Antibody Fv variants against a viral junction-resolving enzyme

The binder covered a patch of strands, neighbouring helices and the C-terminal tail on the crossover junction endodeoxyribonuclease of Sulfolobus islandicus rod-shaped virus 1. All structures and binding effects here came from computation, not measurement.

Target: MNIRQSGKYYEYKTLEILEKNGFKALRIPVSGTGKQALPDLIATKNNTIYPIEVKSTSKDVVTVRNFQIEKLFKFCEIFNFCECHPLVTVYYKKYKIVIVYELSQDVRTKEKIKFKYGINS

Starting Fv: VH: QVQLVQSGAEVKKPGASVKVSCKGSGYLFISQFIHWVRQAPGQRLEWIGEIDPLEDTTKYNQKFKGRVTLTVDISASTAYMELSSLRSEDTAVYYCARHVMEPNSPGFAIWGQGTLVTVSS VL: DVVMTQSPLSLPVTPGEPASISCRSSQSLLDSDGDNYLNWYLQKPGQSPQLLIYGVSNRASGVPDRFSGSGSGTDFTLKISRVEAEDVGVYYCMQAFQLPFTFGQGTKVEIK

A model of the two together, with the target as the first chain:
Amino acid sequence: MNIRQSGKYYEYKTLEILEKNGFKALRIPVSGTGKQALPDLIATKNNTIYPIEVKSTSKDVVTVRNFQIEKLFKFCEIFNFCECHPLVTVYYKKYKIVIVYELSQDVRTKEKIKFKYGINS
Amino acid sequence: QVQLVQSGAEVKKPGASVKVSCKGSGYLFISQFIHWVRQAPGQRLEWIGEIDPLEDTTKYNQKFKGRVTLTVDISASTAYMELSSLRSEDTAVYYCARHVMEPNSPGFAIWGQGTLVTVSS
Amino acid sequence: DVVMTQSPLSLPVTPGEPASISCRSSQSLLDSDGDNYLNWYLQKPGQSPQLLIYGVSNRASGVPDRFSGSGSGTDFTLKISRVEAEDVGVYYCMQAFQLPFTFGQGTKVEIK
Repeated sequence: MNIRQSGKYYEYKTLEILEKNGFKALRIPVSGTGKQALPDLIATKNNTIYPIEVKSTSKDVVTVRNFQIEKLFKFCEIFNFCECHPLVTVYYKKYKIVIVYELSQDVRTKEKIKFKYGINS
Repeated sequence: QVQLVQSGAEVKKPGASVKVSCKGSGYLFISQFIHWVRQAPGQRLEWIGEIDPLEDTTKYNQKFKGRVTLTVDISASTAYMELSSLRSEDTAVYYCARHVMEPNSPGFAIWGQGTLVTVSS
Repeated sequence: DVVMTQSPLSLPVTPGEPASISCRSSQSLLDSDGDNYLNWYLQKPGQSPQLLIYGVSNRASGVPDRFSGSGSGTDFTLKISRVEAEDVGVYYCMQAFQLPFTFGQGTKVEIK
């Protein structure tokens, strides 16, 4: 399985979990291959749009750079008529769980953002 | 506005149970964990446990081994802490709290207003 | 469990003067990435705790720049460059390095 196919697996896992929890969600194929900065997934619930960047890790931590976050906020700027809140989801392979991180505007000023599973679990 | 709103004060006898609710609003409830912390009169804050609302997974402070149960009702955006076999030493203000939306380091940026539980014979 | 020890436990202050609170942990809070898991909270009279500083030195949203944190490993300091009347309350350090999370005894800051 190549790296693109492996990443697609975790995107579908995340989709499945979101739908189980009452979201309506779509995967955006080839989101990282064009000049347009698109989220990996789009989900909706309760009049809110959630653009989502999906990550997976075999460690307890993943670090993302600002441009990976900023594209989600830029995507939200299209939707000025409803709530739009960027998410990062991380699949922690060691524990086989997904954690959802709802991003605040404050992260937009940071060069790197660290997502960690618990504290020294 | 992100809020955690807790149920009202409780008076209990030794041996009883108490269930405190914590309703979240203004954010995606399945985002990150809900933590429970207590403060007995004149004492320091004490961490009780945490729950991941998405995966329904818990971790507990071993000091409460077998007496505490954390649950969530996602449809009501509400977390619950049940403490059983109450003793006079369990008299405290009980707080729910959550991490900030800035994932670079964990900190409890949002706290409920607290719930006084009084255990007296 | 990681034991957190604060000093002083009581700190009477004069408005306009600096204040400093020490917190020590029984083991290092530094991870392999160079991050320290030490937070500071203020609990004003009759209120829930509020986050002041996370990760040793980062001010939480809305916290005035007169509050600063420093330290690494096992020794940490909260400084208030110029104490104001609204700063009274009990200050707690907390380690978030390992479960269970643990707090210091608290430092009561009051106007003298």

Numbering is sequential along each chain, and residues not marked VH or VL belong to the target. At the start, VH Leu28 rested against Phe23, Tyr50 and Leu87, while CDR-H1 and CDR-H2 hydrogen-bonded to the strand backbone at Val98, Val100 and Glu102. CDR-L1 aspartates paired with Lys114 and Lys116. This design was the first baseline, meaning the best so far, on which each variant was built.

The predicted outcome of VL Phe97Leu was no real change in binding. In CDR-L3, the phenylalanine had leaned on Asn120 and hydrogen-bonded to it through its own backbone, whereas leucine only grazed the tail. New CDR-H3 contacts may have compensated.

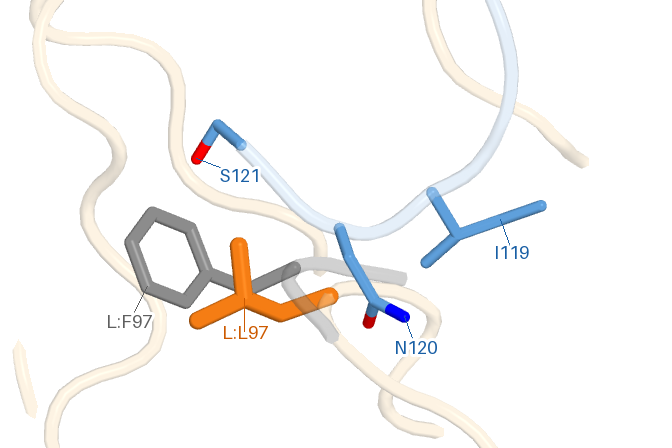
VL Phe97Leu, with the old side chain gray, the new one orange, and target Ile119, Asn120 and Ser121 blue. These views use one predicted model apiece and draw its polar contacts as dashes; the text goes by what most predictions agree on, which may be fewer bonds.

Carrying VH Leu54Ala, Glu55Gln and Met101Arg, the binder was unchanged in modelled binding. In CDR-H2, alanine traded hydrophobic contact with Ile17 and Val98 for a backbone hydrogen bond to Asn21, while glutamine kept the glutamate's contacts. The CDR-H3 arginine reached Tyr101 and Asn120, but the pose shifted and CDR-H1 lost hydrogen bonds to the strand.

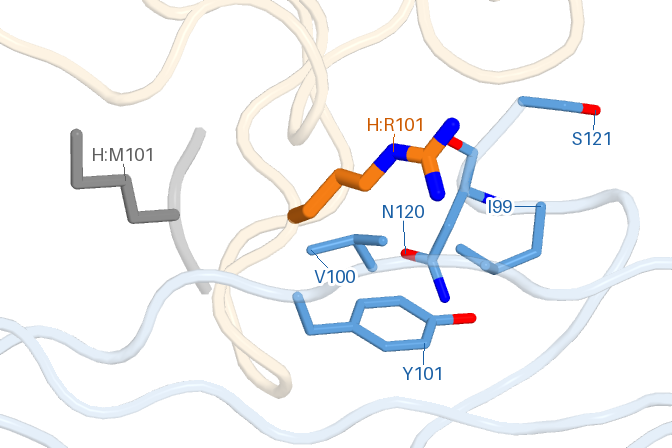
VH Met101Arg near target Tyr101 and Asn120, with the old binder overlaid on the new pose.

Next to the baseline, the VH Glu55Gln and Met101Lys variant was predicted to bind about equally well. Glutamine still met Ile97 and the Val98 backbone, and lysine lay against Glu102 as methionine had, without forming a salt bridge. The pose shifted, and the starting design remained the baseline.

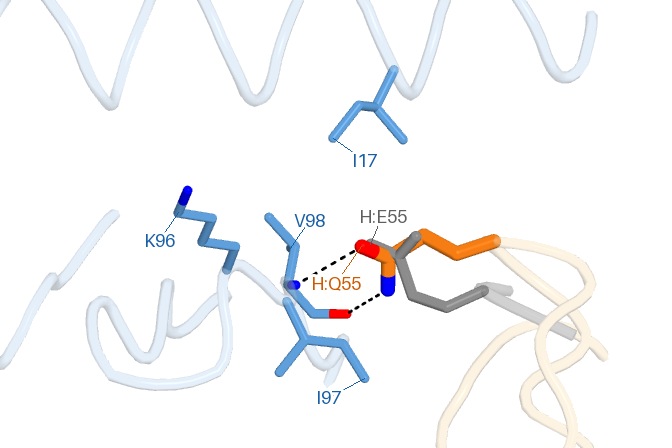
VH Glu55Gln beside target Ile17, Ile97 and Val98.

VL Gln98Met gave a computed gain in binding. The CDR-L3 glutamine had only brushed Ile119, whereas methionine settled against Asn120 and Ser121, suggesting that a flexible nonpolar side chain fitted the tail better. VH Lys59 also reached Ile119, and VL Asp33 switched its salt bridge from Lys114 to Lys116. This became the baseline.

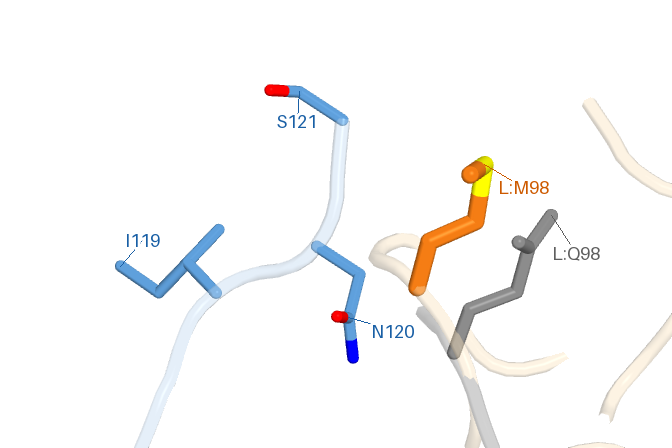
VL Gln98Met beside target Ile119, Asn120 and Ser121.

With VH Ser31Phe and Leu54Arg, the binder was severely impaired in predicted binding. The CDR-H1 serine had hydrogen-bonded to the backbone of Val100 and Glu102, and the leucine had covered Ile17 and Val98. No reliable pose emerged, so crowding by either larger residue was only a possible explanation.

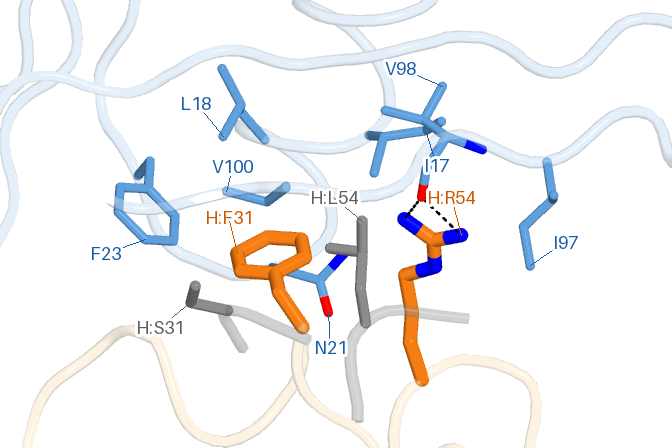
VH Ser31Phe and Leu54Arg with target Ile17, Phe23, Val98 and Val100.

Against the baseline, the VH Leu54Ala, Glu55Gln and Phe108Tyr variant was expected to bind worse. Alanine again exchanged hydrophobic contact for a bond to Asn21, glutamine added contact with Ile97, and neither ring at VH 108 steadily touched the target. Lost CDR-H1 hydrogen bonds may have contributed, though such losses had been tolerated earlier.

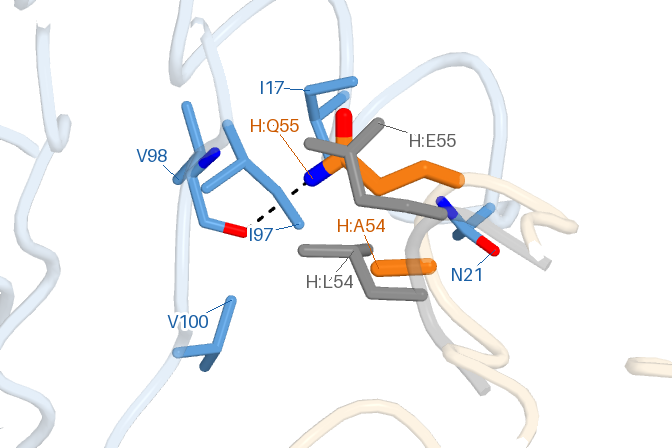
VH Leu54Ala and Glu55Gln with target Ile17, Asn21, Ile97 and Val98.

The modelled outcome of VH Glu55Gln with VL Leu30Val was no real change in binding. Glutamine touched Ile97 but lacked the glutamate's bond to the Val98 backbone. VL position 30, in CDR-L1, made no lasting contact before or after.

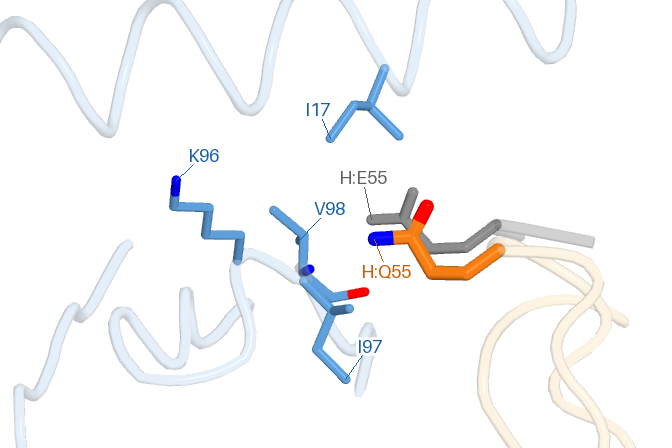
VH Glu55Gln near target Lys96, Ile97 and Val98.

Carrying VH Glu55Gln, His99Leu and Met101Lys, the binder was impaired in computed binding. Glutamine kept the Val98 bond, but lysine lost the methionine's contact with Leu103. The pose shifted and VH Leu28 lost its backbone bond to Glu102. Neither residue at VH 99 held the target, so any effect there was probably indirect.

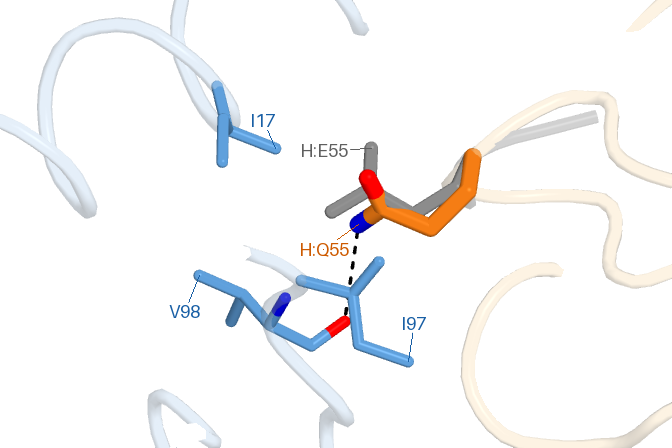
VH Glu55Gln with target Ile17, Ile97 and Val98.

Next to the baseline, the VH Ser31Leu and VL Asp31Gln variant was predicted to bind far worse. The replacements removed both a hydroxyl that bonded to the strand and a charge that paired with Lys116. The complex could not be modelled with confidence, and the two effects could not be separated.

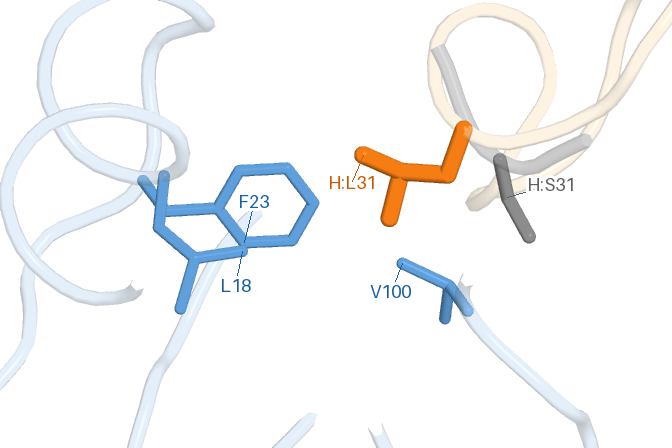
VH Ser31Leu near target Leu18, Phe23 and Val100, with the old binder overlaid on the new pose.

VH Leu54Ala and Met101Arg with VL Met98Gln produced a computed loss of binding. Arginine formed a salt bridge with Glu102, but alanine gave up Ile17 and Val98, and the restored glutamine let go of the tail. In the shifted pose, the new charge pair apparently did not make up for the losses.

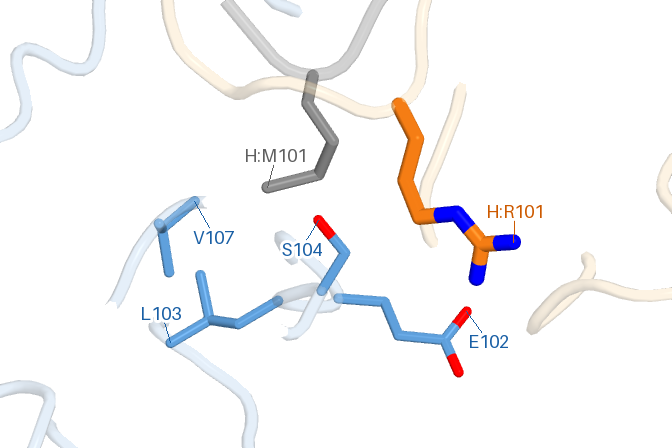
VH Met101Arg beside target Glu102, Leu103, Ser104 and Val107.

With VL Phe97Leu, now next to VL Met98, the binder was impaired in predicted binding. Leucine again lost the hold on Asn120, and the neighbouring methionine lost that contact too. The ring may have helped position the methionine, which would explain why the same replacement had been neutral before.

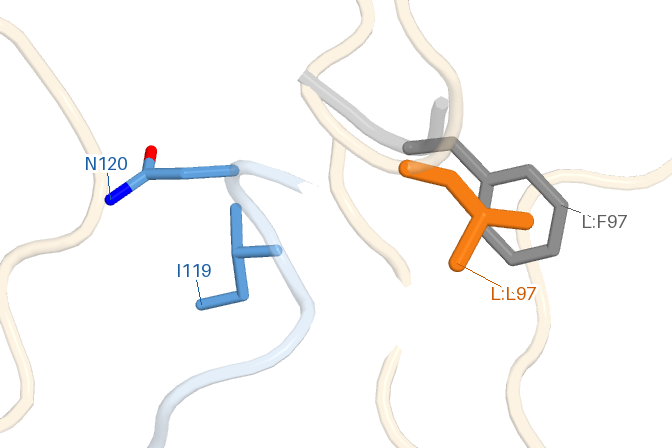
VL Phe97Leu beside target Ile119 and Asn120.

Compared with the baseline, the VL Phe97Arg variant was modelled to bind about equally well. Arginine only skimmed Ile119 and Asn120, and VL Met98 lost its tail contacts here too. That weakened the positioning explanation, and the contacts did not show why arginine fared better than leucine.

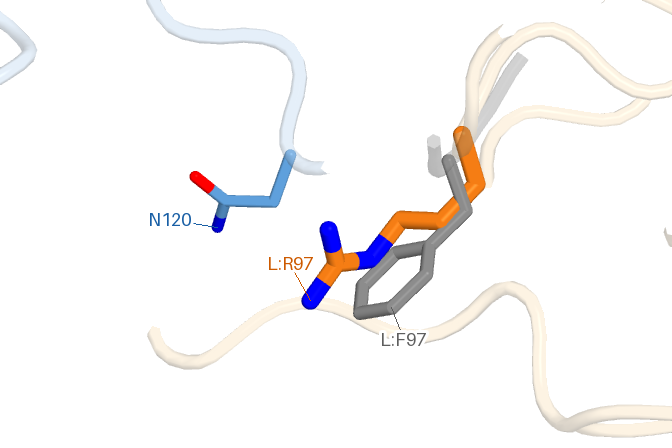
VL Phe97Arg beside target Asn120.

The predicted outcome of VH Asp52Gln with VL Met98Gln was a gain in binding. The CDR-H2 aspartate had scarcely reached Val98. Glutamine, longer and able to donate a hydrogen bond, bonded to that residue's backbone and lay against Ile97, which VH Thr57 now also touched. VL position 98 largely released the tail. This new baseline differed from the start only by VH Asp52Gln, which therefore accounted for the advance over the start.

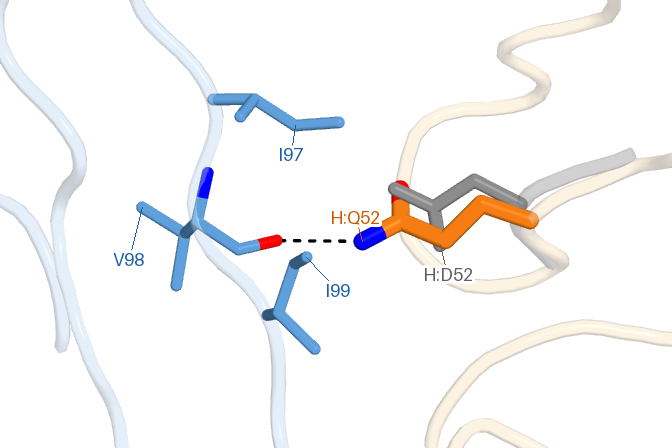
VH Asp52Gln beside target Ile97, Val98 and Ile99.

Carrying VH Ser31Leu as its only new replacement, the binder was severely impaired in computed binding. Leucine touched Phe23 and Val100 but could not make the serine's side-chain hydrogen bonds. The pose shifted, pulling VH Leu28 off Tyr50, Leu87 and Glu102, which suggested too little room for a bulky residue.

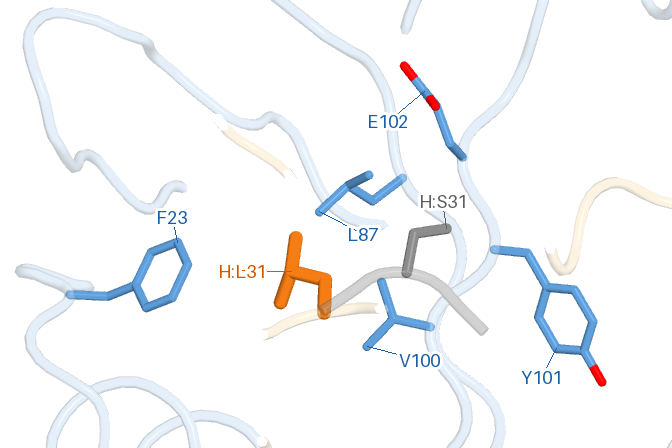
VH Ser31Leu among target Phe23, Leu87, Val100 and Glu102.

Next to the baseline, the VH Leu54Ala, Glu55Gln and Met101Lys variant was predicted to bind slightly better. The alanine backbone bonded to Asn21, and glutamine kept its Val98 bond while spreading over Ile17, Ile97 and Val98, partly filling in for the leucine. Lysine met Glu102, while VH Ser31 lost its strand hydrogen bonds. Similar combinations had not helped earlier, so the benefit may have depended on VH Gln52. All three replacements were carried forward.

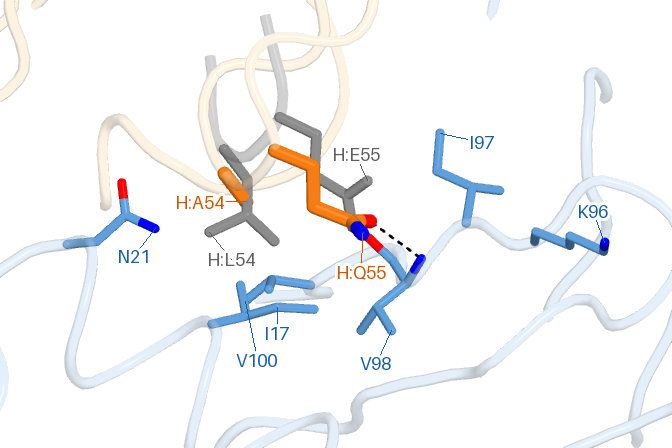
VH Glu55Gln and Leu54Ala with target Ile17, Asn21, Ile97 and Val98.

VL Ala96Ser brought no real change in modelled binding. Both small CDR-L3 residues made only glancing contact with the tail, and the added hydroxyl found no hydrogen-bond partner on the target.

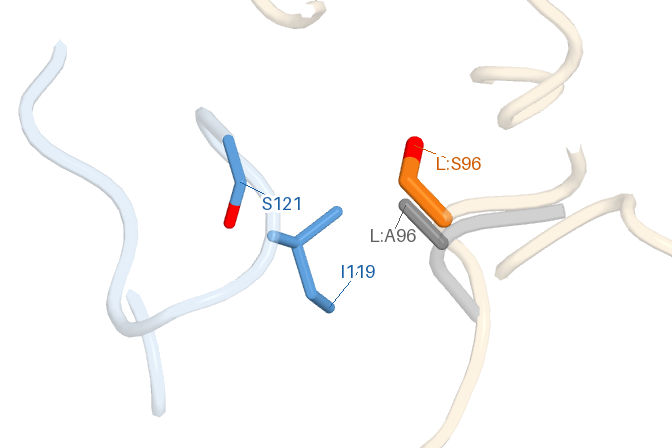
VL Ala96Ser near target Ile119 and Ser121.

With VH Pro106Thr, the binder was essentially unchanged in predicted binding. This CDR-H3 position moved its contact from Asn120 to Gly118. VH Gln32 lost its hold on Val100 and Tyr101, perhaps offset by new contacts elsewhere with Asn21 and Ile119.

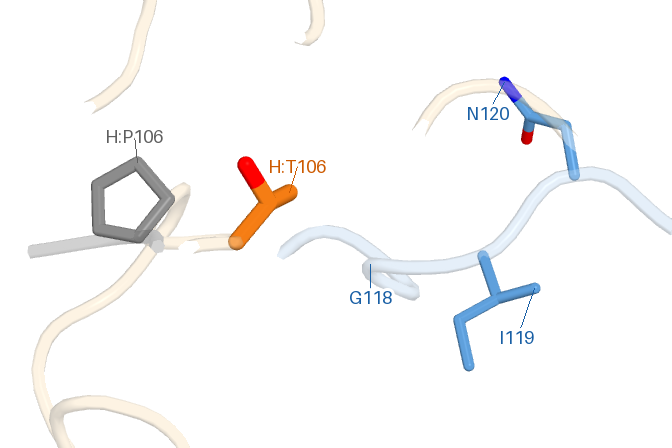
VH Pro106Thr beside target Gly118, Ile119 and Asn120.

Against the baseline, the VH Gln52Leu, Pro106Thr and Phe108Tyr variant was expected to bind about equally well. Leucine kept contact with Ile99 but lost Ile97 and the Val98 bond, threonine stayed on Asn120, and tyrosine left Ser121. VH Ser31 regained its bond to Val100, possibly compensating. The baseline stood.

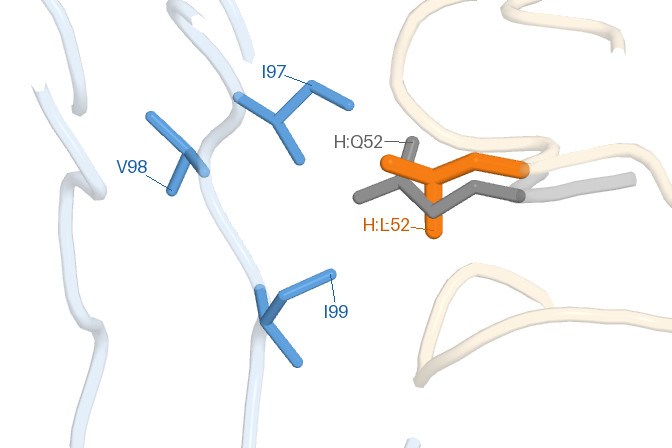
VH Gln52Leu beside target Ile97, Val98 and Ile99.

The best design overall carried VH Asp52Gln, Leu54Ala, Glu55Gln and Met101Lys, with the original VL. Its interface was modelled with confidence, and it was predicted to bind far better than the start.

Final Fv: VH: QVQLVQSGAEVKKPGASVKVSCKGSGYLFISQFIHWVRQAPGQRLEWIGEIQPAQDTTKYNQKFKGRVTLTVDISASTAYMELSSLRSEDTAVYYCARHVKEPNSPGFAIWGQGTLVTVSS VL: DVVMTQSPLSLPVTPGEPASISCRSSQSLLDSDGDNYLNWYLQKPGQSPQLLIYGVSNRASGVPDRFSGSGSGTDFTLKISRVEAEDVGVYYCMQAFQLPFTFGQGTKVEIK

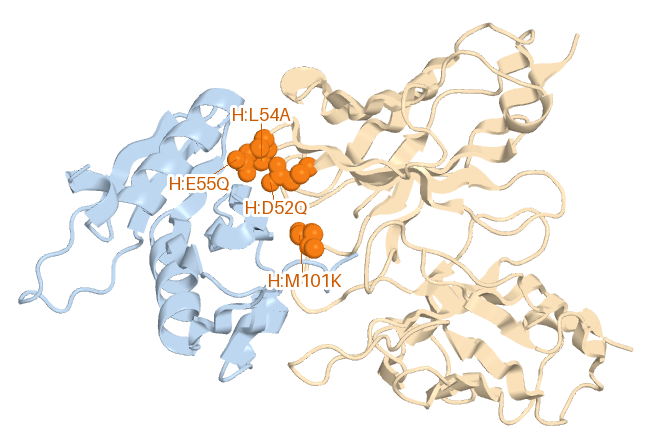
The final complex, with the target pale blue, the binder pale orange and side chains that differ from the start as orange spheres.

The predictions favored a binder that followed the target strand from Ile97 to Glu102, bonding to its backbone while covering its hydrophobic side chains. Glutamines at VH 52 and 55 did both, although leucine at VH 52 was tolerated in one combination, and alanine at VH 54 was part of a gain only alongside those glutamines and VH Lys101. Nonpolar VH Leu28, Ile30, Phe33 and Pro103 covered the surface around Phe23, Ile99 and Phe115, and VH Gln32 paired backbones with Val100. Acidic VL Asp31, Asp33 and Asp35 met Lys114 and Lys116, though none was tested alone.

The predictions argued most strongly against bulk at VH 31, where serine's small size seemed to matter more than its hydrogen bonds, which the best design lacked. Along the tail, methionine at VL 98 helped but proved dispensable, and replacing VL Phe97 brought no gain.